Engineer: A lysine sits among the leucines on a helical face of FliT from Rhodanobacteraceae, and that face is the site for this antibody Fv.

The target sequence is: MNAAFCDLDAVMTLTEAMHAAATEGRWDDLTDLEARRDPVLRSGTMRPAPETLESLKSIMLIDNLIKDLVSAARDEAAVAWDASRRVRRAVAAYTSF

The starting design is: VH: QVQLVQSGAEVKKPGSSVKVSCKASGYTSGMPLVHWVRQAPGQGLEWMGEILVLYDITDYNQRFKGRVTITADESTSTAYMELSSLRSEDTAVYYCARSDLGERLDAEIWGQGTLVTVSS VL: DIVMTQTPLSLSVTPGQPASISCRSSQSLYRKPGIYLLHWYLQKPGQSPQLLIYEASNRKSGVPDRFSGSGSGTDFTLKISRVEAEDVGVYYCMQSLKSPNTFGQGTKLEIK

Backbone model:
């Protein structure tokens, strides 16, 4: 018995932890969790059962929620950085007068 | 955009089998989930089953009691639905539809339909 | 099996008037926050079904903004703000939360 099936319960546990990290803005934790999940996903073949399909649907749905949270955070950071930069330029121009 | 092109109409006798093909044309990526749905004349839509192509994982509507077999050939980008022990009540238009598991769990793209007529 | 019940089953509308179609499920279609696995399709005469609304409220790209979806839990609505001649056909709701996936009975929309 040489082929191992991918441990989708472990993948799901890590995926839920990733979602929690993204929801709470813990981005370093998210990166670390993703790095732990990747080898588990690659560790075996998929069990050919309807339950595997249900698990994959759940994992992918949560991944899409995480992607949306990451995208929103990046957009907020970009807007805040632009706003901060514009204020710093205005102050510098005013004080150098 | 992916298009789904199905095999042509068929006329079958009761007790025989039919195998309908559904070929994806255009660029295909992601995790295709292919559904089969049928519609008897003047009736609504009935889901028959699905296949996650990448891993060859199927799920069937138990209403068909093992008469339905869904397969896929990744090398030709083609999914198949075989319905055995045909009855006159199986006269319907058979559709394939596709979603991408990595995107959504809808059925976004539909084939043109294949009419299967079961008559003696 | 999740039973999907559409009302009305037939609808006759004067062009330019609004239309509203209800879909009720026998179980909640909630999957995750903001995600209800309820989708709306239009089957025009002689055509395959086409997706209009996915996940209760999201319009598919290219669908006119006169179409909108709303609802949560077990109770969902498709609205057409101003019906046009091209909107005729049969509207179906579909759930993809549980196997088997199931459709509503369909609502036939006709122009008065």
């Amino acid at each position: 018995m040489n082929a191992a099936f991918c441990d989708l319960d472990a993948v799901m546990t890590l995926t839920e932890a990733m979602h929690a990290a993204a929801t709470e803005g813990r981005w370093d934790d998210l990166t670390d969790l993703e790095a732990r999940r990747d080898p588990v996903l690659r560790s075996g073949t998929m069990r050919p059962a309807p339950e595997t399909l249900e698990s994959l649907k759940s994992i992918m749905l949560i991944d899409n929620l995480i992607k949306d949270l990451v995208s929103a955070a990046r957009d907020e950071a970009a807007v805040a950085w632009d706003a901060s930069r514009r204020v710093r330029r205005a102050v510098a121009a005013y004080t150098s007068f | 955009q992916v298009q789904l092109v199905q095999s042509g109409a068929e006329v079958k006798k009761p007790g025989s089998s039919v195998k309908v093909s559904c070929k994806a044309s255009g660029y295909t990526s992601g995790m295709p989930l292919v559904h089969w749905v049928r519609q008897a004349p003047g009736q609504g839509l009935e889901w028959m089953g699905e296949i996650l192509v990448l891993y060859d994982i199927t799920d069937y509507n138990q209403r068909f009691k093992g008469r339905v077999t869904i397969t896929a050939d990744e090398s030709t980008s083609t999914a198949y639905m075989e319905l055995s022990s045909l009855r006159s009540e199986d006269t319907a238009v058979y559709y394939c539809a596709r979603s991408d598991l990595g995107e959504r769990l809808d059925a976004e793209i539909w084939g043109q339909g294949t009419l299967v007529t079961v008559s003696s | 099996d999740i039973v999907m019940t559409q009302t009305p089953l037939s609808l006759s509308v004067t062009p330019g008037q609004p239309a509203s179609i209800s879909c009720r499920s026998s179980q909640s279609l909630y999957r995750k926050p903001g995600i209800y696995l309820l989708h709306w399709y239009l089957q025009k005469p002689g055509q395959s079904p086409q997706l209009l609304i996915y996940e209760a409220s999201n319009r598919k790209s290219g669908v006119p903004d006169r179409f909108s979806g709303s609802g949560s839990g077990t109770d969902f609505t498709l609205k057409i703000s101003r019906v046009e001649a091209e909107d005729v056909g049969v509207y179906y709701c579909m759930q993809s939360l549980k196997s088997p996936n199931t459709f509503g009975q369909g609502t036939k929309l006709e122009i008065k």

How should I read the comparisons?

Analyst: Every gain, loss or tie, like every structure, is a computational estimate and not a measurement. HC and LC mark the antibody's heavy and light chains, numbered sequentially along each. Each design is built on, and compared with, the best so far, called the working design.

Engineer: What does LC I35V, in CDR-L1, do?

Analyst: It is predicted to be neutral. The isoleucine rests against target L61, while valine, one carbon smaller, makes no lasting contact. That contact seems to matter little here, and the start remains the working design.

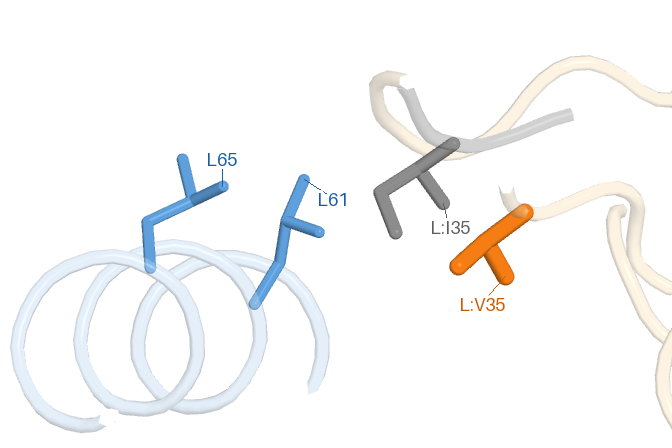
LC I35V is shown near target L61 and L65, with the old side chain gray, the new one orange and target residues blue. Throughout, dashed lines are the polar contacts of just the one model drawn; the text goes by what most predictions agree on, which may be fewer bonds.

Engineer: And HC L33W, in CDR-H1?

Analyst: This change is predicted to be strongly deleterious. The leucine packs against target L53, but with tryptophan the complex cannot be modelled reliably. The double ring may be too bulky for the space.

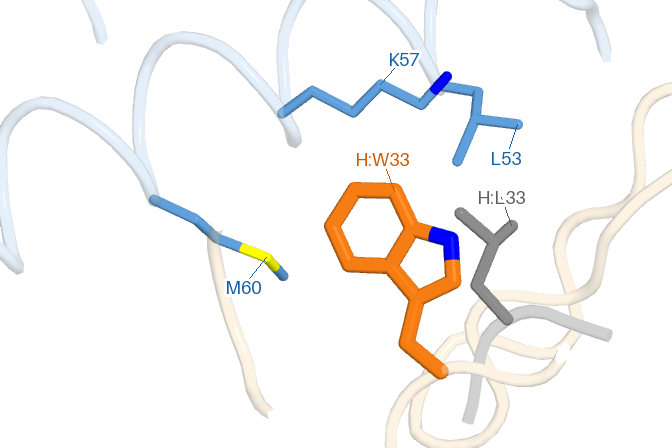
HC L33W is shown with target L53, K57 and M60.

Engineer: What about HC L33H?

Analyst: Histidine is also predicted to be strongly deleterious, and again the antibody's placement is uncertain. It is much smaller than tryptophan, so bulk alone is an unlikely explanation. Both have rigid, flat rings, which may fit beside target L53 less well than a branched aliphatic chain. Leucine stays.

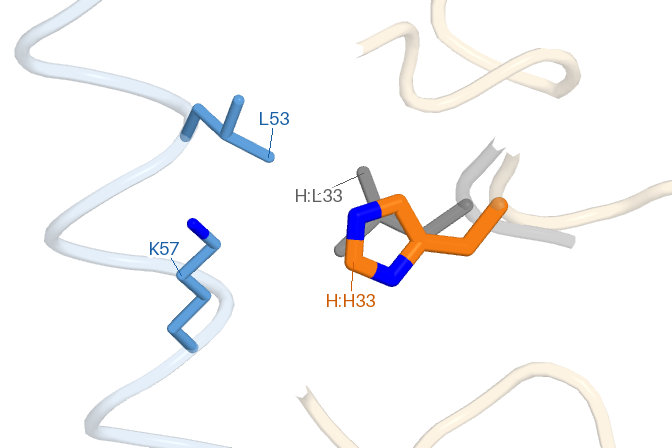
HC L33H is laid onto the earlier design's pose, beside target L53 and K57.

Engineer: How does HC Y55M fare in CDR-H2?

Analyst: The prediction is neutral. Tyrosine lies against target M46 and L56, and methionine keeps only the M46 contact. A flexible hydrophobic chain appears to be an adequate substitute, but without a gain the tyrosine is retained.

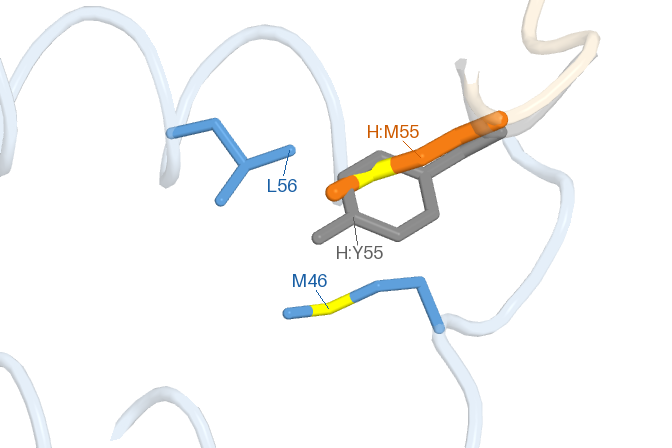
HC Y55M appears next to target M46 and L56.

Engineer: Back in CDR-L1, what comes of LC R31F?

Analyst: It is predicted to be beneficial, and this becomes the working design. Arginine hydrogen-bonds to target S58 and leans on L61. Phenylalanine gives up the hydrogen bond and covers target S58, L61 and I62, a largely nonpolar patch that plausibly suits a ring better than a charge.

The heavy chain adjusts too. HC L33 gains target K57, and HC L52 gains target L56 and M60. Meanwhile HC L101 loses target K57 and M60, and HC G102 loses its backbone hydrogen bond to target N64. The benefit may therefore not be purely local.

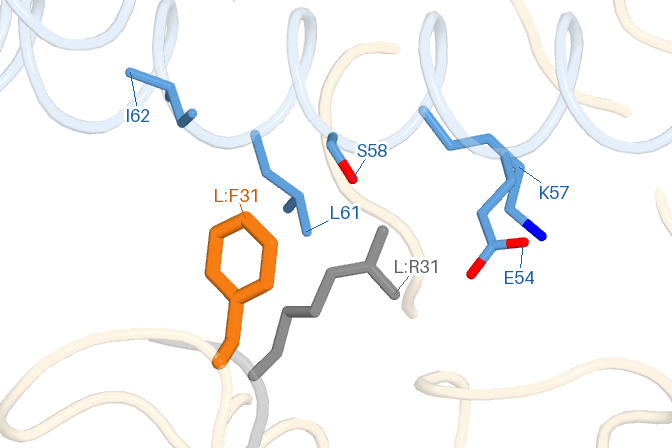
LC R31F is shown among target E54, K57, S58, L61 and I62.

Engineer: What happens with HC E103D, in CDR-H3?

Analyst: That is predicted to be neutral. In the working design, the glutamate forms a salt bridge with target K67. The shorter aspartate has a backbone hydrogen bond to target N64 instead, and HC D59 picks up target P50. These exchanges may balance out, and glutamate stays.

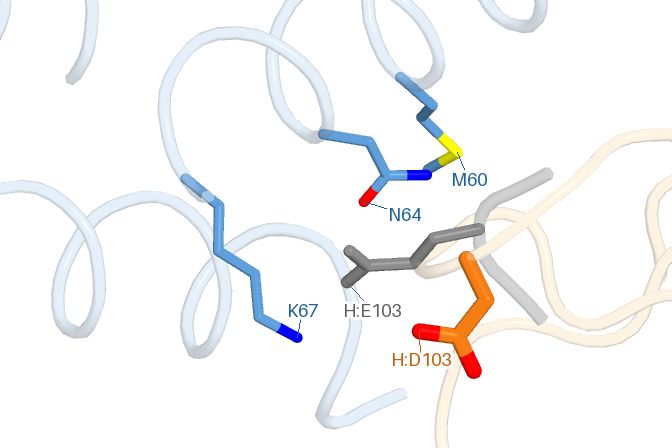
HC E103D is drawn with target M60, N64 and K67.

Engineer: And the same shortening in CDR-L2, LC E55D?

Analyst: A neutral result is predicted, so it is not carried forward. Glutamate only grazes target L61, and aspartate has no persistent contact, so there is probably little to lose.

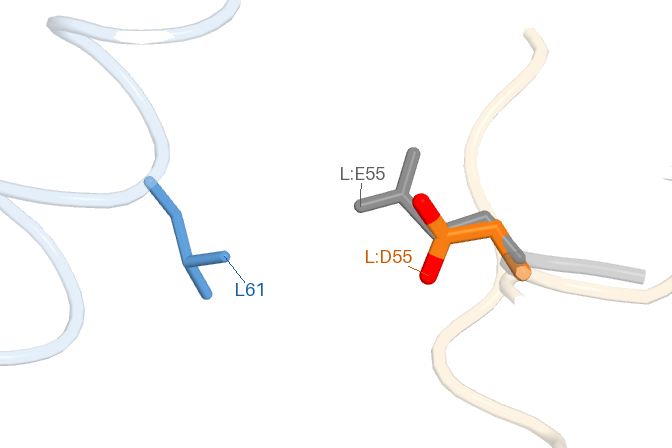
LC E55D is shown near target L61.

Engineer: What does HC T58Y do in CDR-H2?

Analyst: It too is predicted to be neutral. Either residue merely brushes target L53, so the larger ring adds no real packing. HC L33 loses its contact with target K57 at no evident cost. Threonine remains.

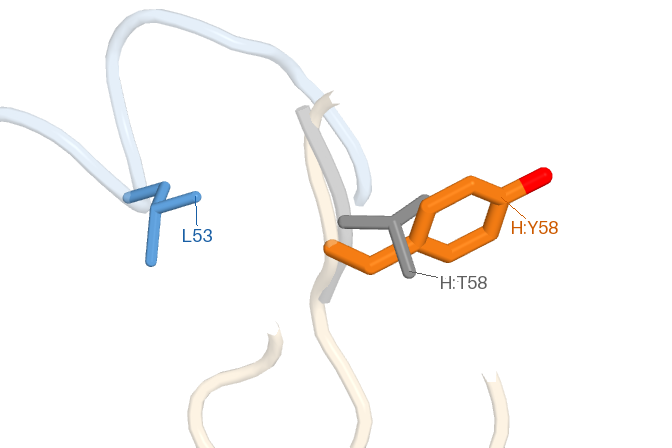
HC T58Y appears with target L53.

Engineer: How about LC F31V?

Analyst: Valine is predicted to be deleterious. It holds none of the ring's contacts with target S58, L61 and I62. Elsewhere, HC L52 loses target M60, and HC E103 trades its salt bridge to target K67 for a backbone hydrogen bond to N64. Taken with the arginine, this suggests that the position needs reach as well as nonpolar character. Phenylalanine stays.

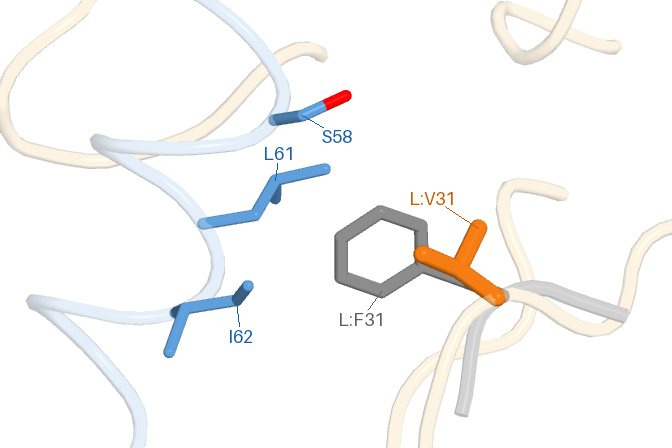
LC F31V is shown beside target S58, L61 and I62.

Engineer: What does LC I35V do with LC F31 in place?

Analyst: Here it is predicted to be beneficial, and it joins the working design. Both isoleucine and valine now pack against target L65, and with valine present, LC F31 reaches L65 too. The smaller neighbor may give the ring room. The same change is neutral alongside LC R31, so its value seems to depend on the rest of the loop.

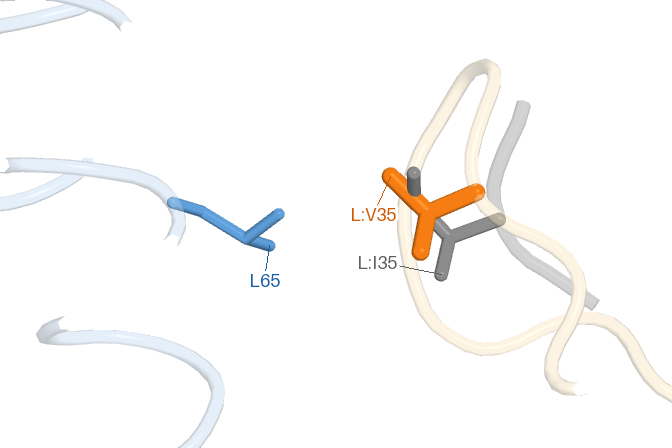
LC I35V is drawn with target L65.

Engineer: In CDR-H3, what about HC E103L?

Analyst: The change is predicted to be neutral. Leucine gives up the salt bridge to target K67 and lies against N64 and K67 instead. Packing may compensate for the lost charge pair, or the pair may be worth little. Glutamate is kept.

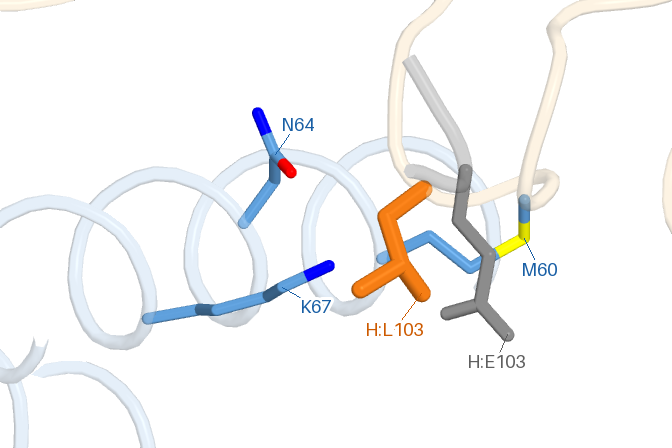
HC E103L appears alongside target M60, N64 and K67.

Engineer: How does HC E50W, in CDR-H2, turn out?

Analyst: It is predicted to be strongly deleterious. The glutamate packs against target K57, the lysine among the leucines, and forms a salt bridge with it. Tryptophan contacts target P48 instead, and the antibody shifts position. HC L33 loses target K57, HC Y55 loses target L56, and HC I57 exchanges target T52 for M46. Lost charge and added bulk could both contribute, and this design cannot separate them. The working design stands.

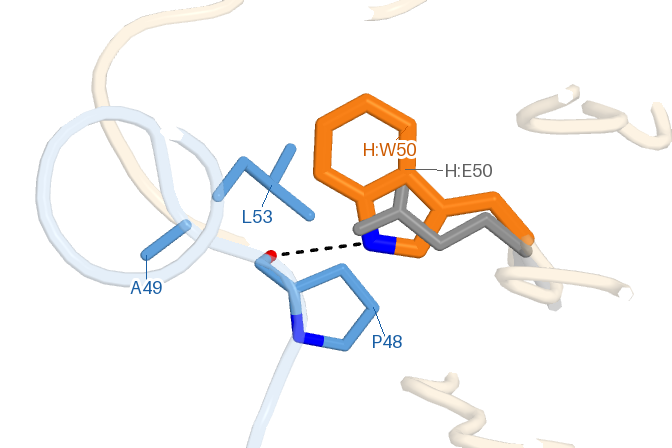
HC E50W is shown with target P48, A49 and L53, with the old binder laid onto the new pose.

Engineer: And HC D59W, in the same loop?

Analyst: A strongly deleterious effect is predicted, so aspartate stays. It only skims target L53, whereas tryptophan packs against P50 and L53. HC E50 also gains target L53, and HC R104 gains target N64. These added contacts do not explain the decline.

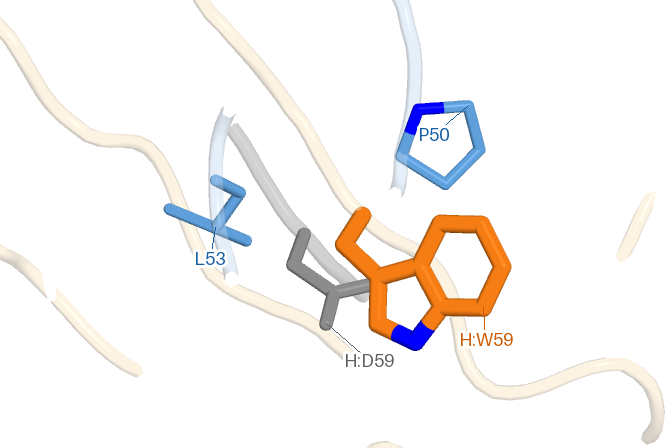
HC D59W is drawn beside target P50 and L53.

Engineer: What does HC E103D do now that LC V35 is present?

Analyst: Once more it is predicted to be neutral. This time aspartate keeps the salt bridge to target K67 and also touches N64. The position seems indifferent to the acid's length, and glutamate remains.

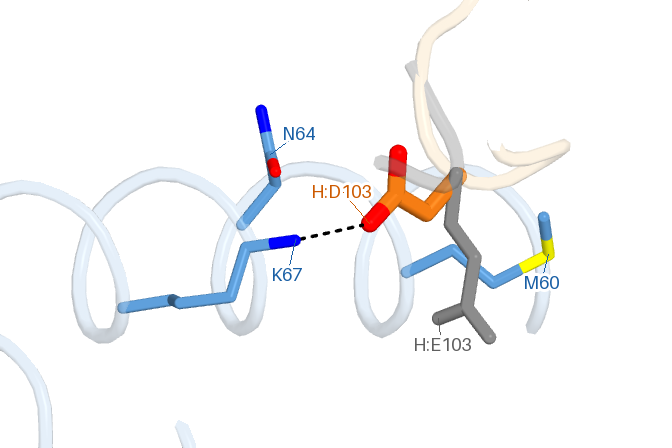
HC E103D is shown near target M60, N64 and K67.

Engineer: What about its neighbor, HC G102S?

Analyst: Serine is predicted to be beneficial and is carried forward. Glycine has no stable target contact in the working design, while serine makes a backbone hydrogen bond to target K67. In CDR-H2, HC E50, I57 and D59 gain target L53, A49 and P50, respectively. Against that, HC L52 loses target M60, HC L105 loses target K57, and HC E103 loses its salt bridge. Serine is less flexible than glycine, so it may favor a loop shape that seats the heavy chain better.

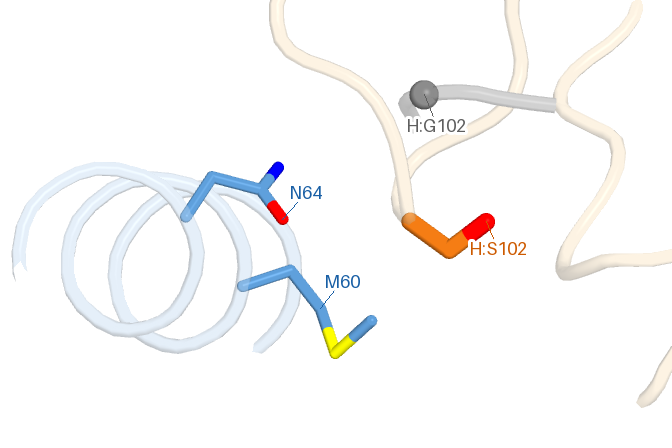
HC G102S is shown with target M60 and N64, with the old binder laid onto the new pose.

Engineer: Which design comes out best overall?

Analyst: The one combining LC R31F, LC I35V and HC G102S. Together, these changes are predicted to be strongly beneficial relative to the start, and the interface is modelled with confidence.

Its sequence is: VH: QVQLVQSGAEVKKPGSSVKVSCKASGYTSGMPLVHWVRQAPGQGLEWMGEILVLYDITDYNQRFKGRVTITADESTSTAYMELSSLRSEDTAVYYCARSDLSERLDAEIWGQGTLVTVSS VL: DIVMTQTPLSLSVTPGQPASISCRSSQSLYFKPGVYLLHWYLQKPGQSPQLLIYEASNRKSGVPDRFSGSGSGTDFTLKISRVEAEDVGVYYCMQSLKSPNTFGQGTKLEIK

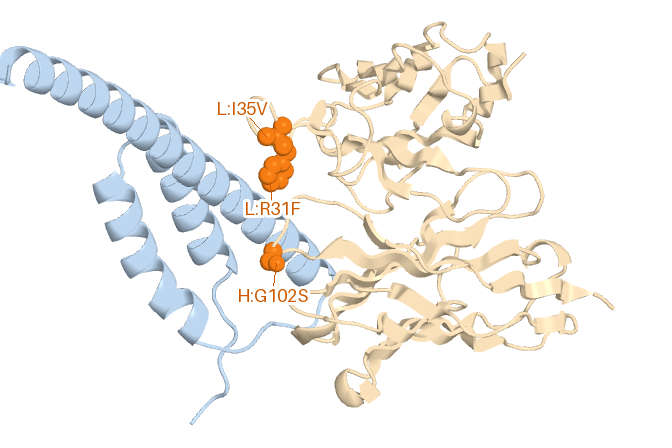
The whole final complex is shown with the target pale blue, the binder pale orange and the side chains that differ from the start as orange spheres.

Engineer: So what does this target want from a binder?

Analyst: The predictions favor nonpolar coverage of the helical face, with an acid at HC 50 to pair with target K57. Around that pair, they favor leucine at HC 33, while HC L52 and Y55 between them cover target L53, L56 and M46. On the light chain, they favor an aromatic ring at LC 31 across target S58, L61, I62 and L65, with a small valine at LC 35.

In CDR-H3, serine is preferred to glycine at HC 102, within a run of backbone hydrogen bonds to target N64 and K67. The final model also pairs HC R104 with target D68 and LC K32 with target E16, though no change tests those salt bridges.

HC 55, 58 and 103 and LC 55 tolerate the substitutions tried, without gain. The predictions argue against tryptophan or histidine at HC 33, tryptophan at HC 50 or 59, and valine or arginine in place of the ring at LC 31.